An aspartate on a loop of the target, a DUF4399 domain-containing protein from Nitrospinota, sat in the midst of this interface, ringed by side chains from a nanobody's framework and CDRs. Every structure and binding effect described here came from computation rather than experiment.

The target sequence: MEPKVTITEPANKAKIFSPVKVCMEVGGITVEPAKKGVNPGKGHHHILFSSLPVDLSQPIGKAEIHMGGGSACQTFELDPSRHVIIALFADGKHIPIKPIVTDRVMITVK

The starting nanobody: EVQLVESGGGVVQPGGSLRLSCVASRIPISLFTMAWYRQTPGNQRDWLATITVFDYISYADSVKGRFTVSRDNAKNTVYLQMNSLRPEDTALYYCRDSNHGYWGQGTLVTVSS

This is the structural model for those sequences.
């Protein structure tokens, strides 16, 4: 199975109120805490409200959301607006897995 | 660890203008969705405006056409330009980092004749 991440919640183009629960599922890879180190086919979720990093060889910036405990969901108090939500899967050193494992949705928070 | 500091509040006559600033420390605002809120005594904070990392802008109906939000990423600052101010705009004004939920301390705006 090819490595895959999917944002299962919220739905793309959803028009919803805050708080917004963001959940991801994976296929062909396994979620584990960052403290387990770099292990083939394993890593943890990151959530970006910006764009994908320009340089994928570097760790995801510390200002981005790192779900380093291995959780699959996180809730956000997002202000009213359009928001782009990007899931990006990375190893225990926070370096994106290659080929890139990502998904995105766009939502409107009322 | 992230700190937001509002400034630019003051006393102004009805019909006047003020520009509020919100300076962020430690994290570049180019990565954040930022918002402005205000609060009067005894009330919840009211949302006013949001500016996303992609410069999508939304305003509350009560301030559309009078208030303008903008950002200057080089100065790590978000602005709220407030025009045609009214006595009911008197409030403590806050900026907020939408992504992480951080709030500033607030800056007071008083509109009175």
């Amino acid at each position: 199975m090819e490595p895959k991440v999917t944002i299962t919640e919220p739905a793309n183009k959803a028009k919803i109120f805050s708080p917004v629960k963001v959940c991801m599922e994976v296929g062909g890879i396994t979620v584990e805490p960052a403290k387990k180190g770099v292990n083939p086919g394993k890593g943890h979720h990151h959530i970006l409200f910006s764009s994908l990093p320009v340089d994928l060889s570097q760790p995801i910036g510390k200002a981005e959301i790192h779900m380093g405990g291995g959780s699959a969901c996180q809730t956000f108090e997002l202000d009213p607006s359009r928001h782009v939500i990007i899931a990006l899967f990375a190893d225990g050193k926070h370096i994106p897995i290659k080929p890139i494992v990502t998904d995105r949705v766009m939502i409107t928070v009322k | 660890e992230v700190q937001l500091v509002e400034s630019g509040g003051g006393v102004v006559q009805p019909g006047g203008s003020l520009r509020l600033s919100c300076v962020a420390s430690r994290i570049p605002i180019s990565l954040f969705t930022m918002a402005w809120y205000r609060q009067t005594p005894g009330n919840q904070r009211d949302w006013l405006a949001t500016i996303t990392v992609f410069d999508y802008i939304s305003y509350a109906d009560s301030v559309k056409g009078r208030f303008t939000v903008s950002r200057d990423n080089a100065k790590n600052t978000v602005y709220l330009q407030m025009n045609s101010l009214r006595p009911e705009d008197t409030a403590l004004y806050y900026c907020r980092d939408s992504n992480h939920g951080y709030w500033g301390q607030g800056t007071l705006v008083t509109v009175s004749s």

Residues are numbered sequentially along each chain, not by an antibody scheme. That aspartate is the target's D79. Each step made substitutions in the nanobody and was compared with the parent sequence, the best design up to that point.

## Step 1: T33S

T33 in CDR1 rested against the target's H83. Trimming it to serine was predicted to be tolerated, with no real change, and the parent sequence stayed. Serine only grazed H83, while the nanobody's R96 gained packing against D79. The threonine's methyl group apparently contributed little.

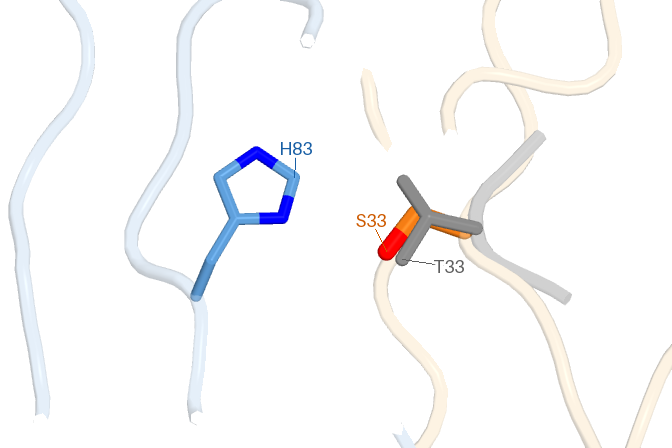
T33S beside the target's H83, with the old side chain gray, the new one orange and target residues blue. Here and below, any dashes link polar atoms that lie close in one sampled model; the text goes by what most predictions agree on, which may be fewer bonds.

## Step 2: R96G

R96 in CDR3 formed a salt bridge with the target's D79 and a hydrogen bond to the backbone of E77. Glycine here was predicted to be severely damaging and was dropped. No reliable binding pose emerged, probably because nothing replaced the positive charge facing this acidic loop.

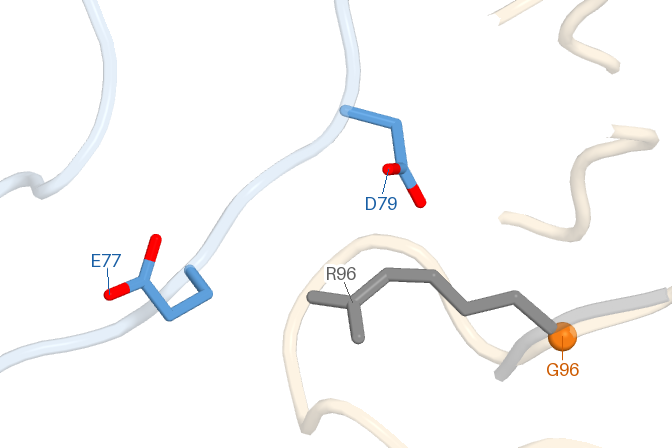
R96G overlaid on the parent's pose, with the target's E77 and D79.

## Step 3: L31I/A35L

In CDR1, L31 brushed the target's S50, A63 and E64, while A35 sat against D79. The pair of substitutions was predicted to be very damaging and was discarded. The complex could not be modelled with confidence. Leucine may have crowded D79, but the effects of the two changes cannot be separated.

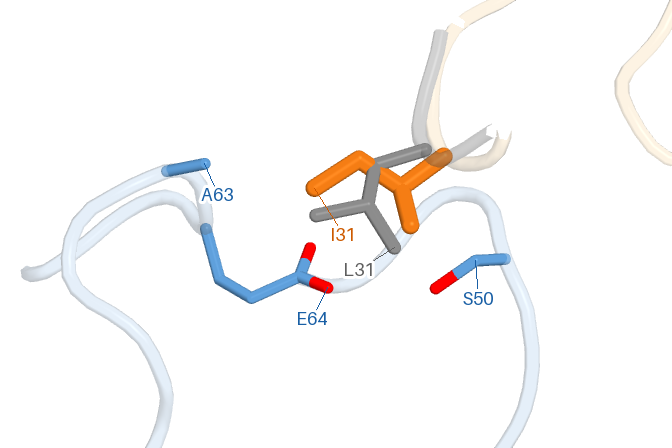
L31I overlaid on the parent's pose, with the target's S50, A63 and E64.

## Step 4: N99V

N99 in CDR3 leaned on the target's F49. Valine was predicted to be advantageous, and this variant became the parent sequence. It kept the F49 contact and also reached I65 and F76. These hydrophobic residues likely suited a nonpolar side chain better than an amide, which is costly to bury without hydrogen-bond partners.

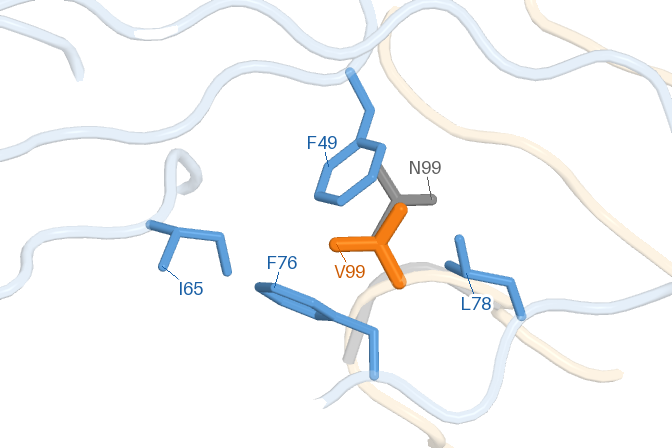
N99V among the target's F49, I65, F76 and L78.

## Step 5: Y56V

Y56 in CDR2 lay against the target's R82. The prediction for valine was strongly damaging, so tyrosine remained. The variant had no dependable pose. An aromatic ring offers arginine a broad face for stacking and cation–π attraction, which a short aliphatic side chain presumably could not match.

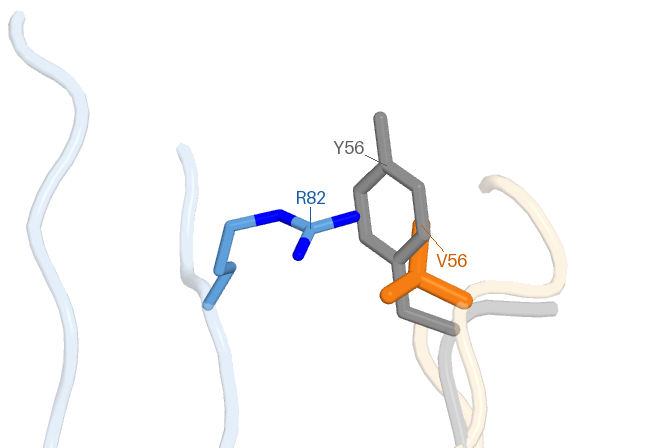
Y56V next to the target's R82.

## Step 6: Y56F

The same tyrosine on the target's R82 was next changed to phenylalanine. This was predicted to be tolerated, about level with the parent sequence, which was retained. F56 still met R82 and also touched M106. Taken with the valine result, this suggests that the ring mattered and the hydroxyl was dispensable.

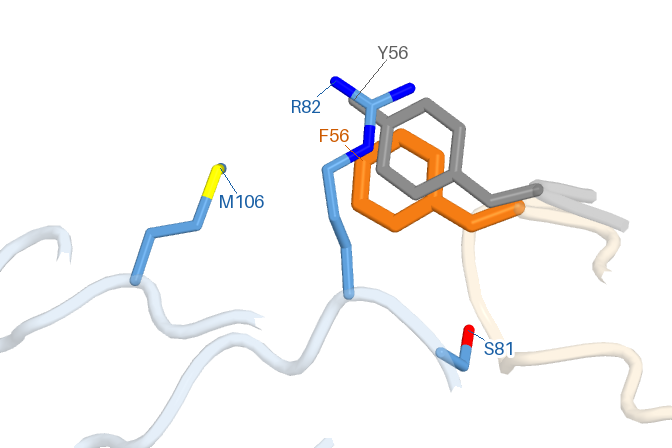
Y56F with the target's S81, R82 and M106.

## Step 7: T52L

T52 in CDR2 only skimmed the target's S81 and R82. Leucine was predicted to be damaging and was not kept. It packed against R82, but the nanobody lost its T33 contact with H83, its A35 contact with D79 and the hydrogen bond from T50 to the P80 backbone. The extra bulk may have nudged the two surfaces out of register.

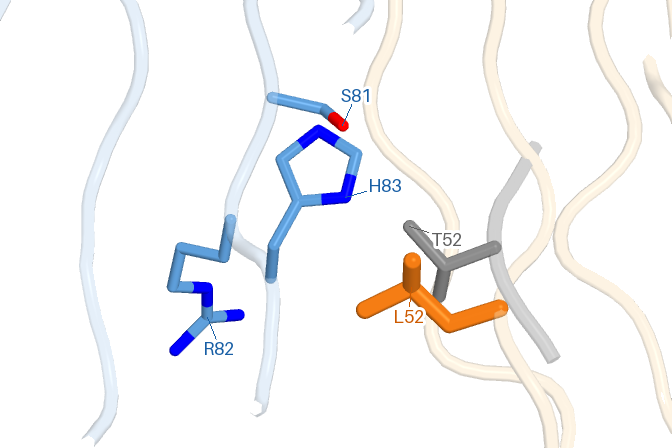
T52L near the target's S81, R82 and H83.

## Step 8: S98T

S98 in CDR3 nestled against the target's D79, hydrogen bonding to both its side chain and its backbone. Threonine was predicted to be highly damaging, and serine stayed. No convincing pose was found. Since threonine keeps the hydroxyl, the likely problem was fitting its added methyl group into a tight space.

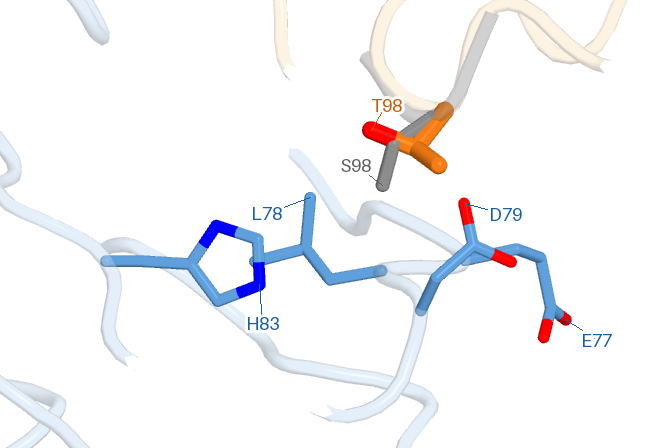
S98T overlaid on the parent's pose, with the target's E77, L78, D79 and H83.

## Step 9: V53I

V53 in CDR2 contacted the target's S50. Lengthening it to isoleucine was predicted to be severely damaging, leaving the parent sequence unchanged. I53 still met S50, and the nanobody's L31 now packed there too. The contacts do not explain so large a penalty.

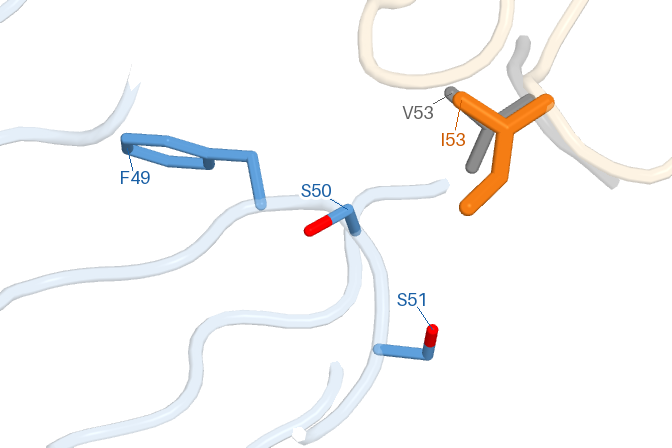
V53I beside the target's F49, S50 and S51.

## Step 10: R96W

This step put tryptophan in place of the arginine that bonded to the target's E77 backbone and D79. It was predicted to be very damaging and was set aside. As with glycine, the pose became uncertain. Neither a tiny nor a large neutral residue served, which points to a need for arginine's charge and hydrogen bonding.

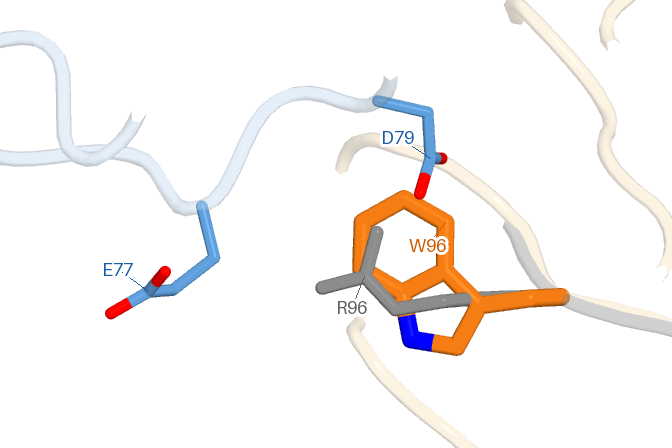
R96W overlaid on the parent's pose, with the target's E77 and D79.

## Step 11: Y56N/S58N

In CDR2, Y56 covered the target's R82, and S58 lightly touched P80 and S81. Asparagine at both positions was predicted to be strongly damaging and went no further. The model gave no trustworthy pose. Losing the ring would fit the earlier results at position 56, though S58N may have contributed.

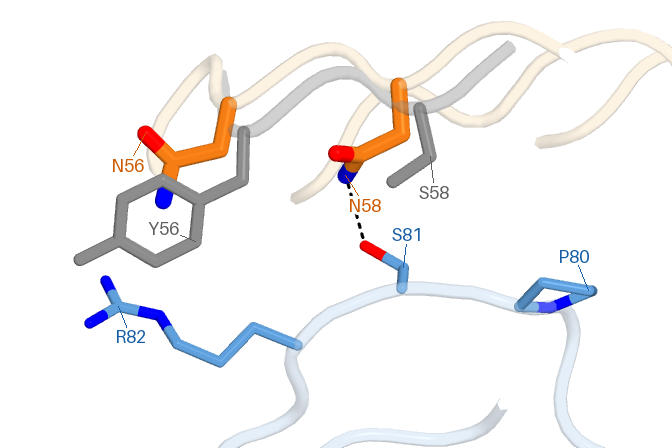
Y56N/S58N with the target's P80, S81 and R82.

## Step 12: I27W

I27 in CDR1 had no lasting contact with the target. With tryptophan, the prediction was advantageous, and the substitution joined N99V in the parent sequence. W27 packed against the target's K62 and A63. The large indole probably bridged a gap that isoleucine could not, extending the interface along this loop.

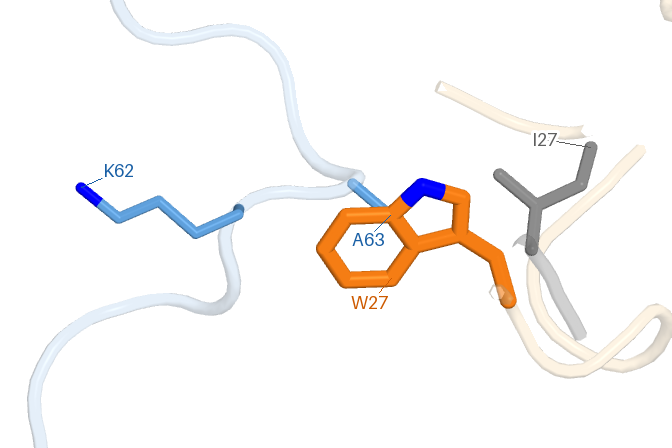
I27W beside the target's K62 and A63.

## Step 13: T50I

The nanobody's T50, in CDR2, hydrogen bonded to the backbone of the target's P80 and rested on S81. Isoleucine was predicted to be highly damaging and was rejected. It packed against D79, P80 and S81, while the nanobody's W47 gained contact with D79 and its H100 with I65. The hydrogen bond was gone, however, and the added packing seemingly could not pay for burying a backbone group without its partner.

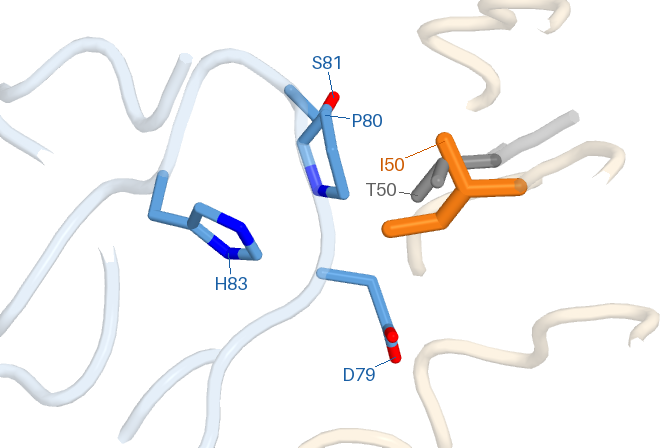
T50I with the target's D79, P80, S81 and H83.

## Step 14: S98K

Here lysine replaced the serine hydrogen bonded to the target's D79. The change was predicted to be severely damaging, so the parent sequence stood. No credible pose remained. A positive charge might seem a natural match for aspartate, but R96 already supplied one and, as with threonine, there was probably too little room.

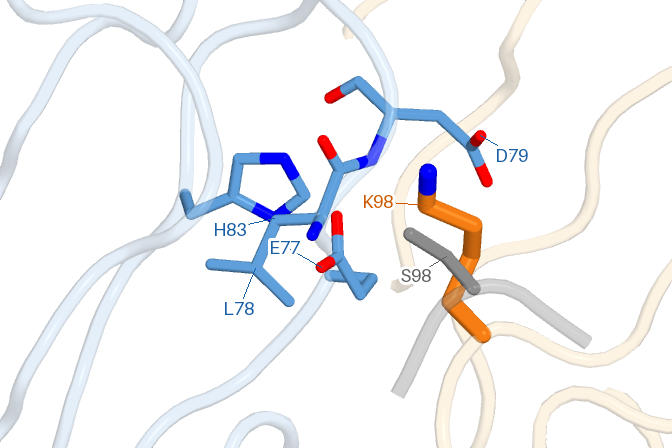
S98K overlaid on the parent's pose, with the target's E77, L78, D79 and H83.

## Step 15: T33I

By now, T33 made only glancing contact with the target's H83. Isoleucine was predicted to be advantageous and was carried forward. It packed against both H83 and F49, while the nanobody's T50 gained contact with D79 and its S58 with S81. Serine had made little difference here, so threonine likely left space that a longer hydrophobic side chain could fill.

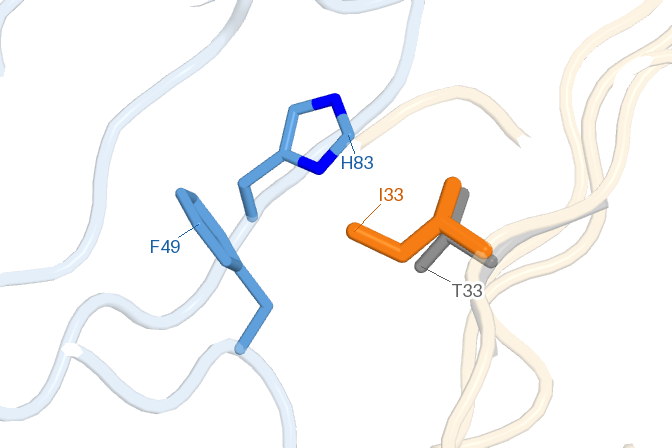
T33I against the target's F49 and H83.

## Step 16: F32L/S98G

F32 in CDR1 now just grazed the target's A63, while S98 still held its hydrogen bonds to D79. Together, the substitutions were predicted to be advantageous, giving a new parent sequence. L32 had no persistent target contact, and G98 only brushed E77, L78 and D79. The nanobody's Y37 also lost its packing on D79, and V99 lost F76.

These contacts do not account for the gain, and neither substitution can be credited alone. Still, the serine's hydrogen bonds were evidently not essential in this setting, consistent with size being the constraint at position 98.

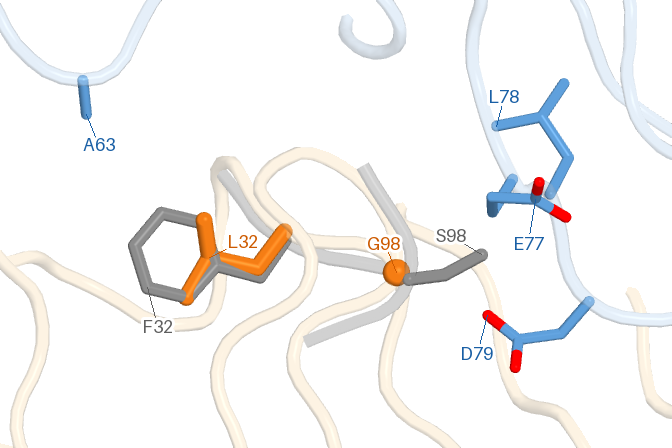
F32L/S98G with the target's A63, E77, L78 and D79.

## What the target wants

The best design carried I27W/F32L/T33I/S98G/N99V. It was predicted to be far better than the start, with a confidently modelled interface.

Its sequence: EVQLVESGGGVVQPGGSLRLSCVASRWPISLLIMAWYRQTPGNQRDWLATITVFDYISYADSVKGRFTVSRDNAKNTVYLQMNSLRPEDTALYYCRDGVHGYWGQGTLVTVSS

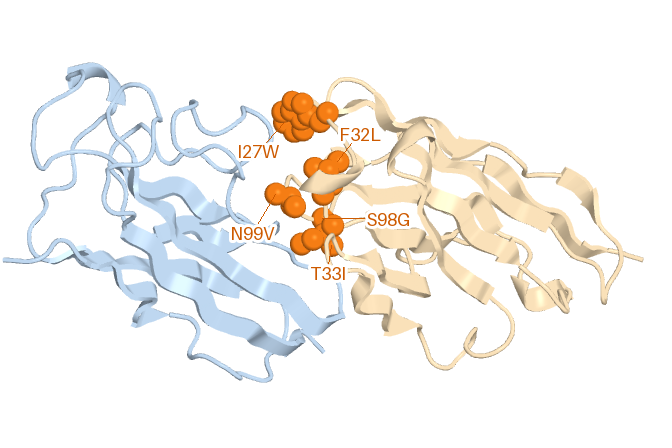
The whole final complex, with the target pale blue, the nanobody pale orange and side chains that differ from the start shown as orange spheres.

The predictions favor a close, polar fit around the target's E77–P80 loop. On the nanobody, that means arginine at 96 to pair with D79, threonine at 50 to bond to the P80 backbone, and serine or glycine at 98. The framework's Y37 bonded to D79 and W47 packed on P80, though neither was varied.

Around that core, the predictions favor an aromatic ring at 56 against the target's R82, hydrophobic side chains at 33 and 99 on the patch around F49, and tryptophan at 27 reaching A63. They argue against losing the charge at 96, the hydroxyl at 50 or the ring at 56, and against extra bulk at 52, 53, 98 and possibly 35. Added packing appeared to help where there was room for it, but not where it displaced a hydrogen bond to the target's backbone.